A tryptophan, the only one in the sequence, sits on a strand of the flagellar assembly factor FliW from a Planctomycetota bacterium. With its greasy neighbors, it forms the site that the nanobody followed here is modelled to occupy. Everything said about binding is deduced from computed structures, with no measurement behind it.

Target: MLSNIDTSAGAAVVDTVTVDTLICGPIEVPEDRIITFETPLLGFPDHEQFVIYQTKPGPLFWLQSITDKDVAFAVLMPFQVGMDPDYDINAEDLELLGVDDLQEVSVYTMVTLDGDPQNTTTNLRAPILVGRSRAVQVVYDNDALELRYPLARLAQMDAPRK

Starting nanobody: QVQLQESGGGLVQAGGSLRLSCAASGSISSAVFVGWYRQAPGKQRELVAHSSSGGSTYYADSVKGRFTISRDNAKNTVYLQMNSLKPEDTAVYYCNAIVSRGNGLLKPYWGQGTQVTVSS

This is the structural model for those sequences.
């Protein structure tokens, strides 16, 4: 539910840029919402700047290159959907992100979507950490972090409001 | 690997209707999005409509209420019903399918396009 990017904060003379997106075509984005990867996404060394946006309320977001409309990824925020991956986010990570504490870090994981939602998975081992306008992708050497965590498992873990 | 073939374009008078079809090779049931884009001469390609595998649809403001996207997974076909056509709808219309890859990358596949010309 990001139905409103609150522009009242007056990023005052913060201009918007038009970003051509794979899913929605052109969208207007405040310049301070563009994130810069301090270490490149694995496999995409020439793409430093992205925007993360949402087309509807829910767990799914789009990570879109601002320089190439055909470079886009599906991501989710694992902690917002009830997952609790054990990430060792250390002081070096916080320094790269330009933030002072862990509560300023947003965590996204790559989602492999499928036409059948039962087959949708997320990669818990290589999260994207976002602090303000900076991002890094970290690959953890931890076998408990599943590479292909099925999202269908979340429905089975959900609180008993079913 | 998905190959897409559009049909149904042509010349139509303003106020008229056309139905575009997009036949796919390979299964579109695995595509996360299917959609229609258009490009008028000298302009950037723009999204017209898309349909998610879950059945959600999106329409550009300029076509809302006039255009309807649908898909038939059994026939491996995507449709765009275009009603109340206006001269500004004149463009090459491209069918598109988006498939998710193992690293989260969204991969678009494009048809070759079909011309729609709306005369006043």
């Amino acid at each position: 539910m990001l139905s409103n990017i609150d522009t009242s904060a007056g990023a005052a003379v913060v201009d918007t840029v038009t970003v051509d997106t794979l899913i929605c075509g052109p969208i207007e984005v405040p310049e301070d919402r563009i994130i810069t990867f301090e270490t490149p996404l694995l496999g995409f060394p020439d793409h430093e700047q992205f925007v993360i946006y949402q087309t509807k309320p829910g767990p799914l977001f789009w990570l879109q290159s601002i320089t190439d409309k055909d470079v886009a990824f599906a991501v989710l925020m694992p902690f917002q959907v009830g997952m609790d991956p054990d990430y060792d986010i250390n002081a070096e990570d916080l320094e790269l992100l330009g933030v002072d504490d862990l509560q300023e870090v947003s965590v996204y994981t790559m989602v492999t979507l499928d036409g059948d939602p039962q087959n949708t998975t997320t990669n818990l081992r290589a999260p994207i950490l976002v602090g303000r306008s900076r991002a890094v992708q970290v690959v953890y050497d931890n076998d408990a972090l599943e590479l292909r965590y099925p999202l269908a498992r979340l429905a089975q873990m959900d609180a008993p409001r079913k | 690997q998905v190959q897409l073939q559009e049909s149904g374009g042509g010349l139509v008078q303003a106020g008229g209707s056309l139905r575009l079809s997009c036949a796919a090779s390979g299964s579109i049931s695995s595509a996360v999005f299917v959609g229609w884009y258009r490009q008028a001469p000298g302009k950037q390609r723009e999204l017209v409509a898309h349909s998610s595998s879950g059945g959600s649809t999106y329409y550009a403001d300029s076509v809302k209420g006039r255009f309807t996207i649908s898909r038939d997974n059994a026939k491996n076909t995507v449709y765009l019903q275009m009603n109340s056509l206006k001269p500004e709808d004149t463009a090459v219309y491209y069918c598109n399918a988006i498939v998710s890859r193992g690293n989260g990358l969204l991969k678009p596949y494009w048809g070759q396009g079909t011309q729609v010309t709306v005369s006043s």

Nanobody residues are numbered straight along the chain, without an antibody scheme. At the start, Leu106 in the binder's CDR3 rests against that tryptophan, Trp62, and the target's Ile23, Ala72 and Phe73. Beside it, binder Leu105 meets target Phe44 and Phe73.

Each step edits the reference, the best design so far, and is compared with it. Edited residues always belong to the binder.

## Step 1: Leu106Met

Leu106Met is predicted to be tolerated, leaving the ranking about level. Methionine keeps the contacts with target Trp62, Ala72 and Phe73, along with the backbone hydrogen bond to Ala72, and trades Ile23 for Leu113. One flexible, nonpolar side chain seems able to stand in for the other. Leucine stays.

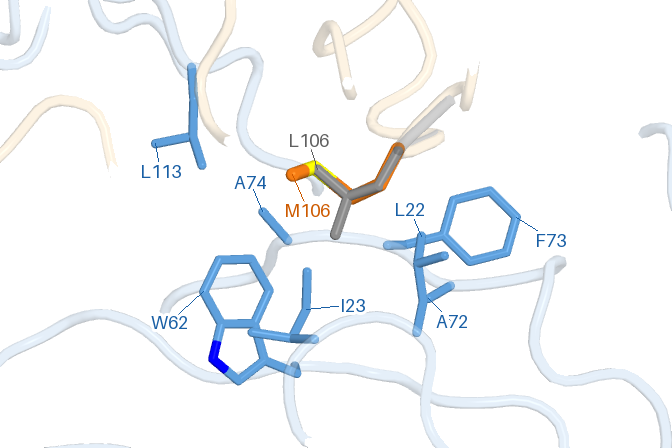
Leu106Met near Trp62, Ala72 and Phe73, with the old side chain in gray, the new one in orange and target residues in blue. Dashes in these pictures mark polar contacts in a single prediction; the text goes by what most predictions agree on, which may be fewer bonds.

## Step 2: Arg101Leu, Leu105Tyr and Leu106Phe

Together, Arg101Leu, Leu105Tyr and Leu106Phe rank lower. The nanobody shifts on the target: Tyr105 loses its predecessor's hold on Phe44 and Phe73, while Phe106 lies against Leu22, Trp62 and Leu113 without the backbone bond to Ala72. Leu101 makes no lasting contact. The larger rings may fit poorly, but no single edit can be blamed, and none is kept.

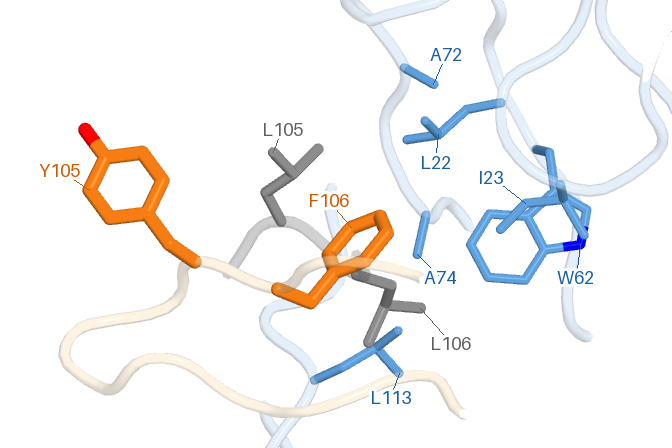
Leu106Phe and Leu105Tyr near target Leu22, Trp62 and Leu113, with the old binder overlaid on the new pose.

## Step 3: Arg101Asn

With Arg101Asn, the design is expected to be a weaker binder. Both the old and new residues in this CDR3 position only graze target Thr112, so the contacts offer no explanation. Arginine remains.

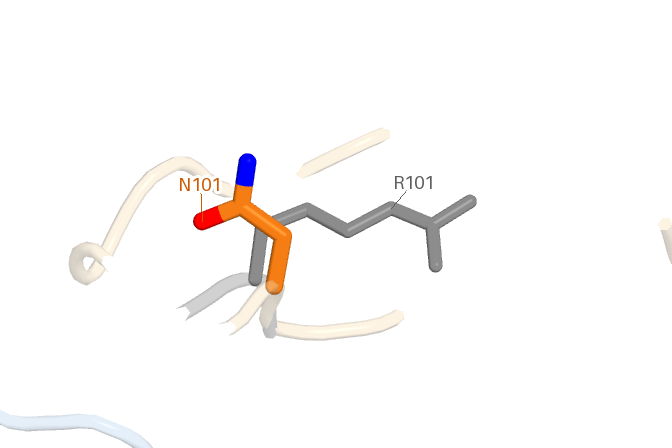
Arg101Asn, with no target residue close enough to draw.

## Step 4: Leu106Arg

Leu106Arg is predicted to be severely damaging, and is discarded. Where leucine nestled against target Trp62 and Phe73, the arginine variant has no dependable placement at all. Burying a charge among nonpolar groups is costly, which is the likely reason.

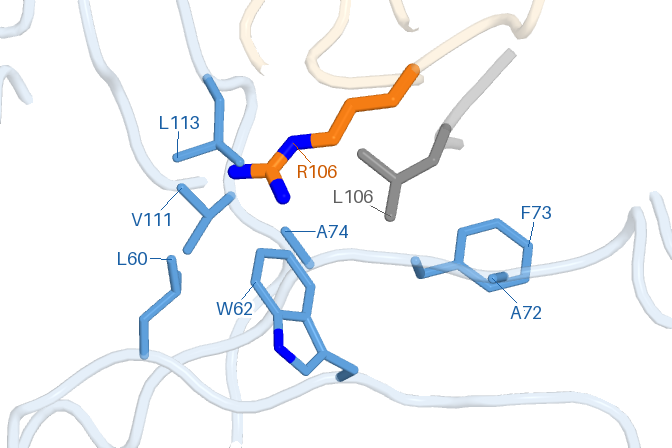
Leu106Arg near target Trp62, Ala72 and Phe73, with the variant superimposed on the earlier pose.

## Step 5: Tyr58His

Tyr58His makes little difference to the ranking. In CDR2, tyrosine brushes target Cys24, and histidine brushes Met1 instead. Neither ring appears to contribute much, and the reference is unchanged.

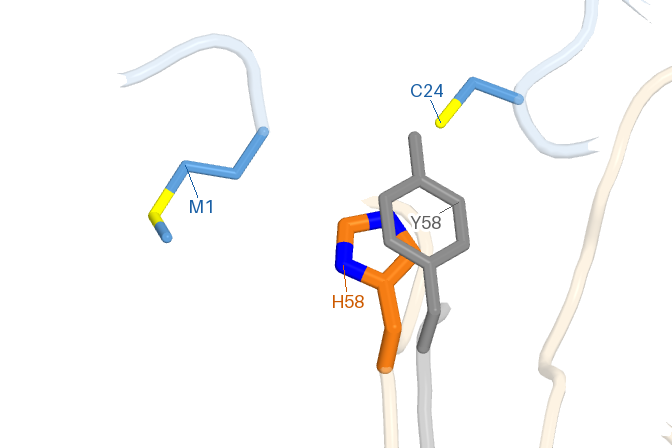
Tyr58His beside target Met1 and Cys24.

## Step 6: Arg101Gly

Arg101Gly is predicted to be advantageous. The faint contact with target Thr112 disappears, but the backbones of binder Asn103 and Gly104 now hydrogen-bond to that threonine, while binder Ser100 stops leaning on Leu113. Since asparagine did not help here, the gain may come from glycine's unusual backbone freedom, which could let the loop settle. This becomes the reference.

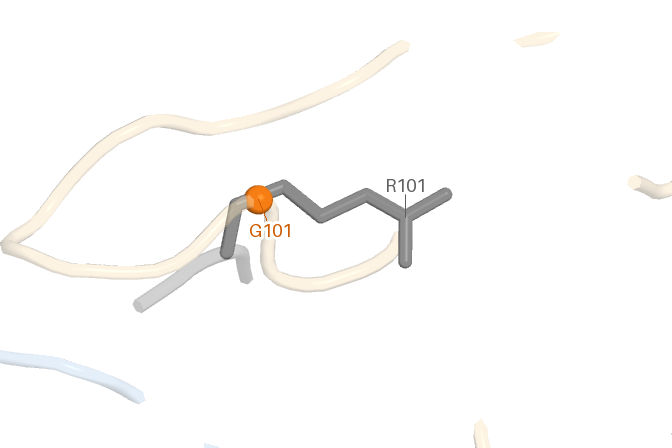
Arg101Gly, with no target residue within drawing range.

## Step 7: Leu105Phe

Leu105Phe makes the design more likely to bind, by the model. The new ring meets the same target partners, Phe44 and Phe73, plausibly covering those aromatics more fully. Elsewhere, framework Trp110 gains a contact with target Lys69 and a hydrogen bond to Asp70. Tyrosine fared differently in step 2, though it brought a hydroxyl and two companion edits. Phe105 is carried forward.

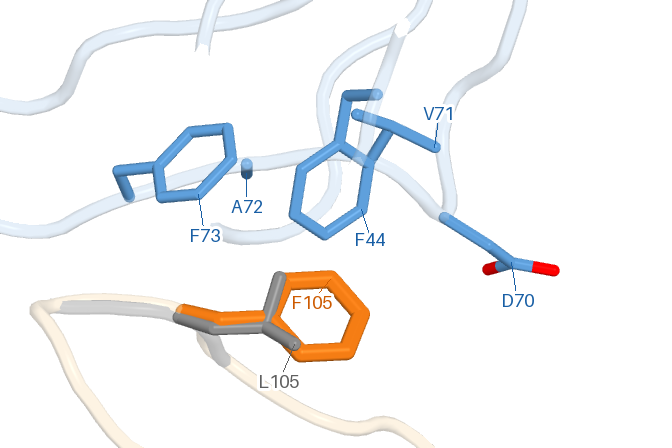
Leu105Phe with target Phe44 and Phe73.

## Step 8: Leu106Glu

The ranking plunges with Leu106Glu. Leucine's fit against target Trp62, Ala72 and Phe73 gives way to a complex the model cannot place reliably. Charges of both signs have now done badly, suggesting that the pocket cannot compensate either for leaving water. Leucine is retained.

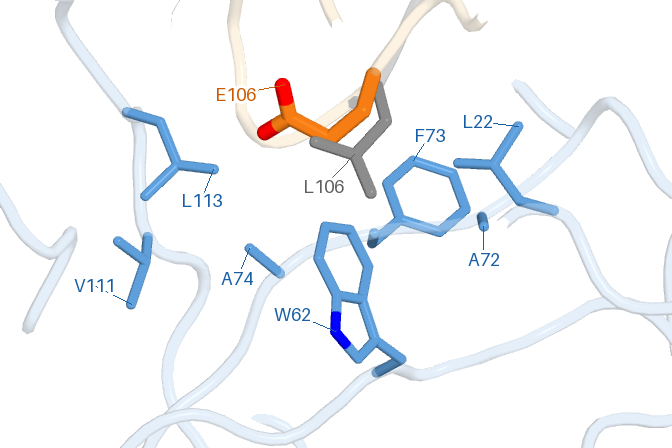
Leu106Glu among target Trp62, Ala72 and Phe73.

## Step 9: Gly102Pro

Gly102Pro is predicted to destabilize the complex greatly. Glycine's light touch on target Thr112 goes, and binder Trp110 lets go of Lys69 and Asp70, although Ser100 regains its packing with Leu113. Proline restricts the backbone, which may not suit this particular version of CDR3. The edit is dropped.

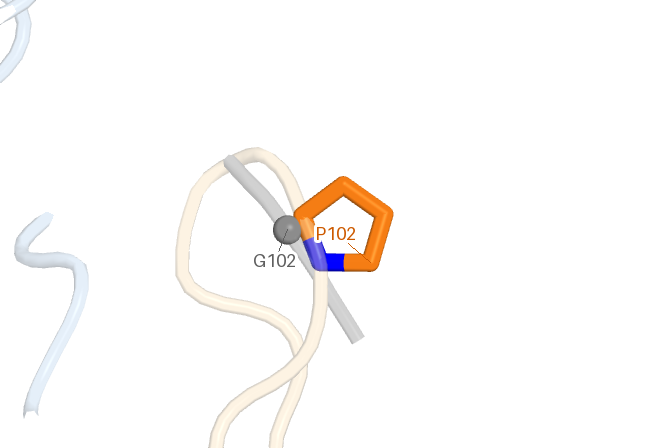
Gly102Pro, with no target residue near enough to show.

## Step 10: Ser100Gly, Gly102Pro and Pro108Ala

The combination of Ser100Gly, Gly102Pro and Pro108Ala is less likely to bind, by the model. Position 100 loses its hydrogen bond to the backbone of target Leu113, Pro102 has no stable partner, and Ala108 keeps Leu22 but no longer reaches Asp70. Binder Arg45 and Trp110 also leave Lys69, and Asn103 releases Thr112. These losses cannot be divided among the edits, and the reference stands.

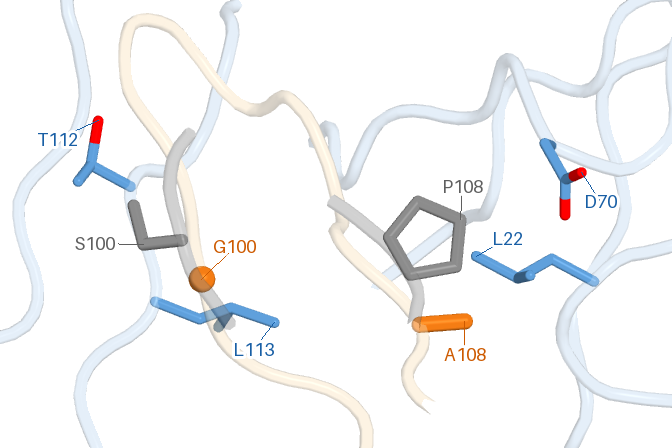
Pro108Ala and Ser100Gly with target Leu22, Asp70, Thr112 and Leu113.

## Step 11: Phe33Leu, Val99Tyr and Ser100Gly

Phe33Leu, Val99Tyr and Ser100Gly jointly rank higher. In CDR1, Leu33 keeps target Ile23 but gives up Trp62. Position 99 has no consistent target contact before or after, and Gly100 merely skims Leu113 where serine made a hydrogen bond. The contacts therefore do not account for the gain, and no edit can claim it alone. All three enter the reference.

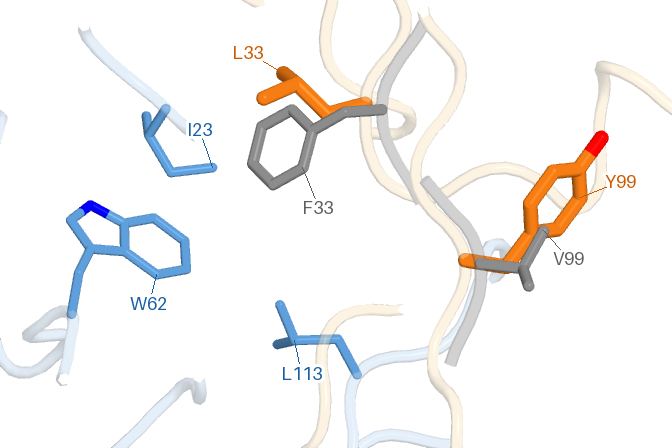
Phe33Leu and Val99Tyr with target Ile23, Trp62 and Leu113.

## Step 12: Pro108Tyr

A much weaker binder is expected from Pro108Tyr. Proline sat against target Leu22 and Asp70, whereas tyrosine leaves the whole pose uncertain. The large ring may crowd this spot, or CDR3 may miss proline's stiffness. Proline stays.

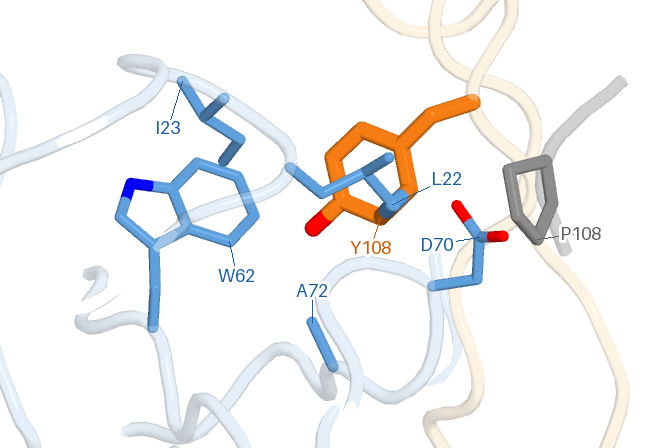
Pro108Tyr near target Leu22 and Asp70.

## Step 13: Leu106Asn

Leu106Asn ranks far lower and is set aside. The reference leucine touches target Leu22, Trp62, Ala72 and Phe73, but no trustworthy pose emerges with asparagine. The two are similar in size, so the polar amide is the probable trouble, even without a charge.

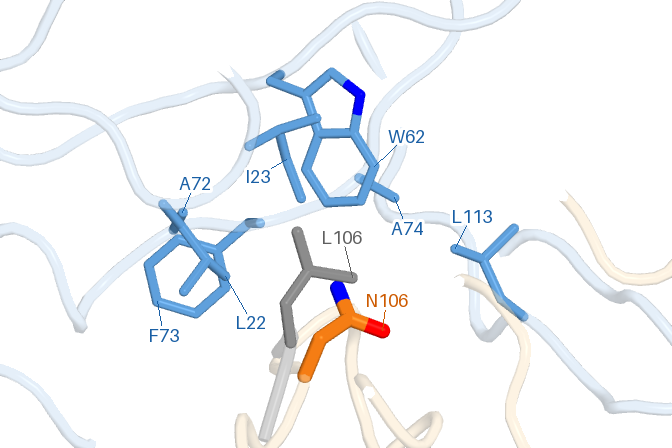
Leu106Asn among target Leu22, Trp62, Ala72 and Phe73.

## Step 14: Ala31Glu

The model finds Ala31Glu highly damaging. This CDR1 position scarcely meets target Gly115 with either side chain, yet binder Trp110 loses Lys69 and Asp70. Repulsion from the target's Asp114 is conceivable, but the local contacts do not establish a cause. Alanine is kept.

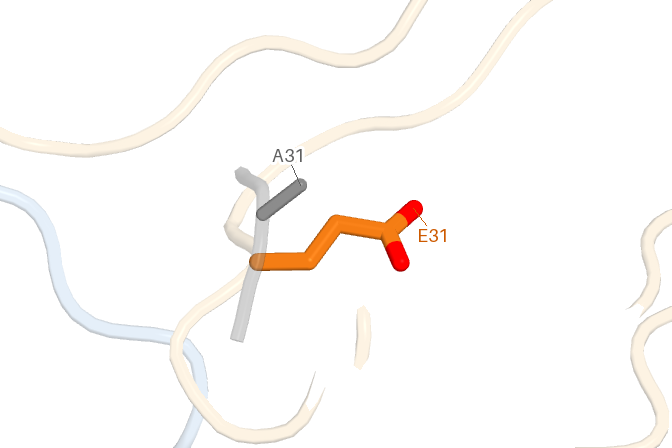
Ala31Glu, with no target residue close enough to appear.

## Step 15: Leu106Trp

Leu106Trp is predicted to destabilize the complex badly. Leucine's contacts around target Trp62 and Phe73 are replaced by no convincing arrangement. Tryptophan is largely nonpolar, so this result suggests a limit on size and shape as well. The reference holds.

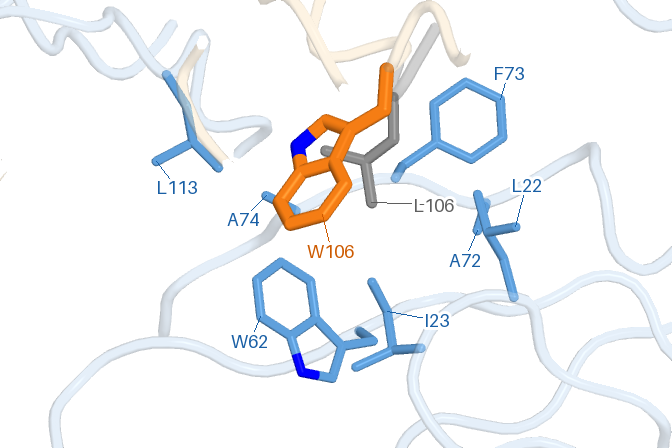
Leu106Trp near target Trp62, Ala72 and Phe73.

## Step 16: Gly102Pro

On the current reference, Gly102Pro ranks about the same. Again the slight contact with target Thr112 vanishes, but the Trp110 losses of step 9 do not recur. The edits adopted in step 11 may let the loop accommodate proline, a reminder that an edit's effect depends on its surroundings. With nothing gained, glycine remains.

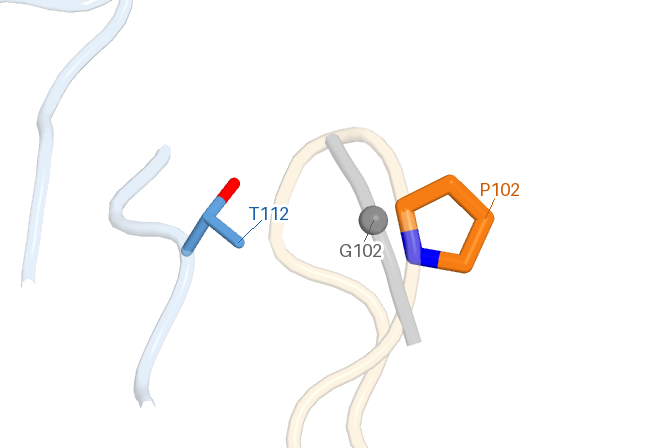
Gly102Pro beside target Thr112.

## Step 17: Ser29Ala

Ser29Ala is predicted to be neutral. Serine and alanine both sit at the fringe of the interface in CDR1, just grazing target Gly115, so the hydroxyl seems dispensable. The edit is not adopted.

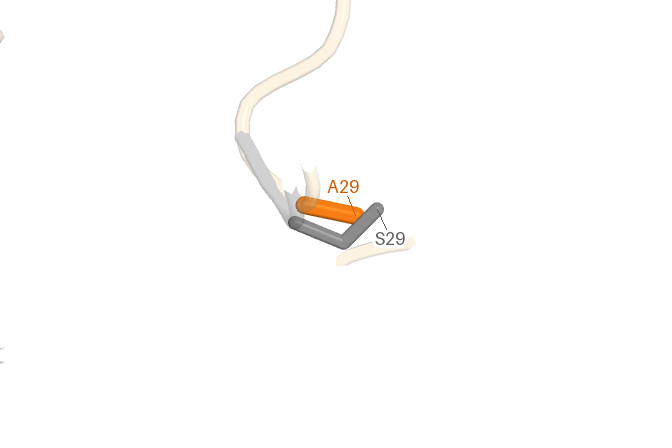
Ser29Ala, with no target residue in range to draw.

## Step 18: Ala31Arg, Val32Leu and Leu106Gly

Ala31Arg, Val32Leu and Leu106Gly together are far less likely to bind, by the model. Previously, Ala31 skirted target Gly115, Val32 lay on Leu113 and Asp114, and Leu106 filled the pocket at Trp62. Now the nanobody has no reliable position. Emptying the pocket is a plausible cause, but the CDR1 edits could also contribute. None is kept.

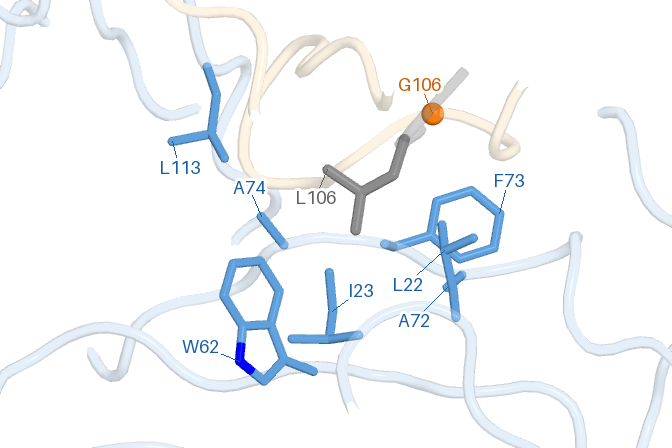
Leu106Gly near target Trp62, Ala72 and Phe73, with the variant overlaid on the earlier pose.

## What FliW wants from a binder

The best design is the one from step 11, carrying Phe33Leu, Val99Tyr, Ser100Gly, Arg101Gly and Leu105Phe. It ranks far above the start, and its interface is predicted with confidence.

Final nanobody: QVQLQESGGGLVQAGGSLRLSCAASGSISSAVLVGWYRQAPGKQRELVAHSSSGGSTYYADSVKGRFTISRDNAKNTVYLQMNSLKPEDTAVYYCNAIYGGGNGFLKPYWGQGTQVTVSS

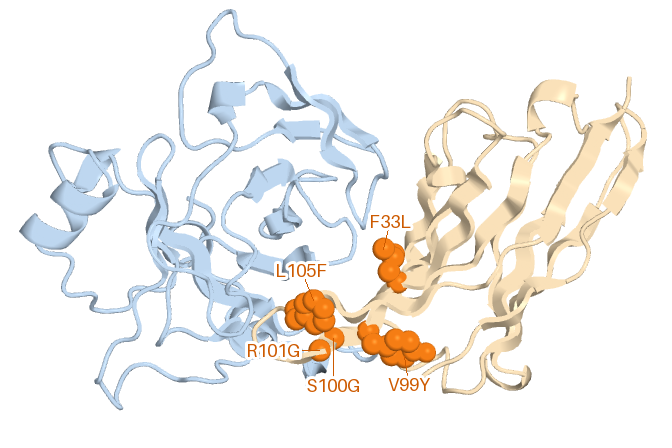
The final complex, with the target in pale blue, the binder in pale orange and side chains that differ from the start as orange spheres.

The predictions favor a CDR3 that presents two nonpolar side chains side by side: phenylalanine at 105 against target Phe44 and Phe73, and a medium-sized, flexible residue at 106 beside Trp62. Leucine suits that pocket, and methionine was tolerated. Backbone hydrogen bonds hold this stretch to target Ala72, Ala74 and Thr112, apparently helped by glycine at binder position 101.

Around this core, binder Ile98 and Pro108 cover target Leu22, Leu33 and His50 meet Ile23, and Val32 rests on Leu113 and Asp114. The framework adds polar links, from Tyr37 to the target backbone, Arg45 to Asp20 and Trp110 to Asp70, though none of those three was edited.

The predictions argue against charged, polar or very bulky residues at binder position 106, tyrosine at 108 and glutamate at 31. Proline at 102 ranges from neutral to very damaging depending on the rest of the design, while the modest changes tried at 29 and 58 appear to matter little.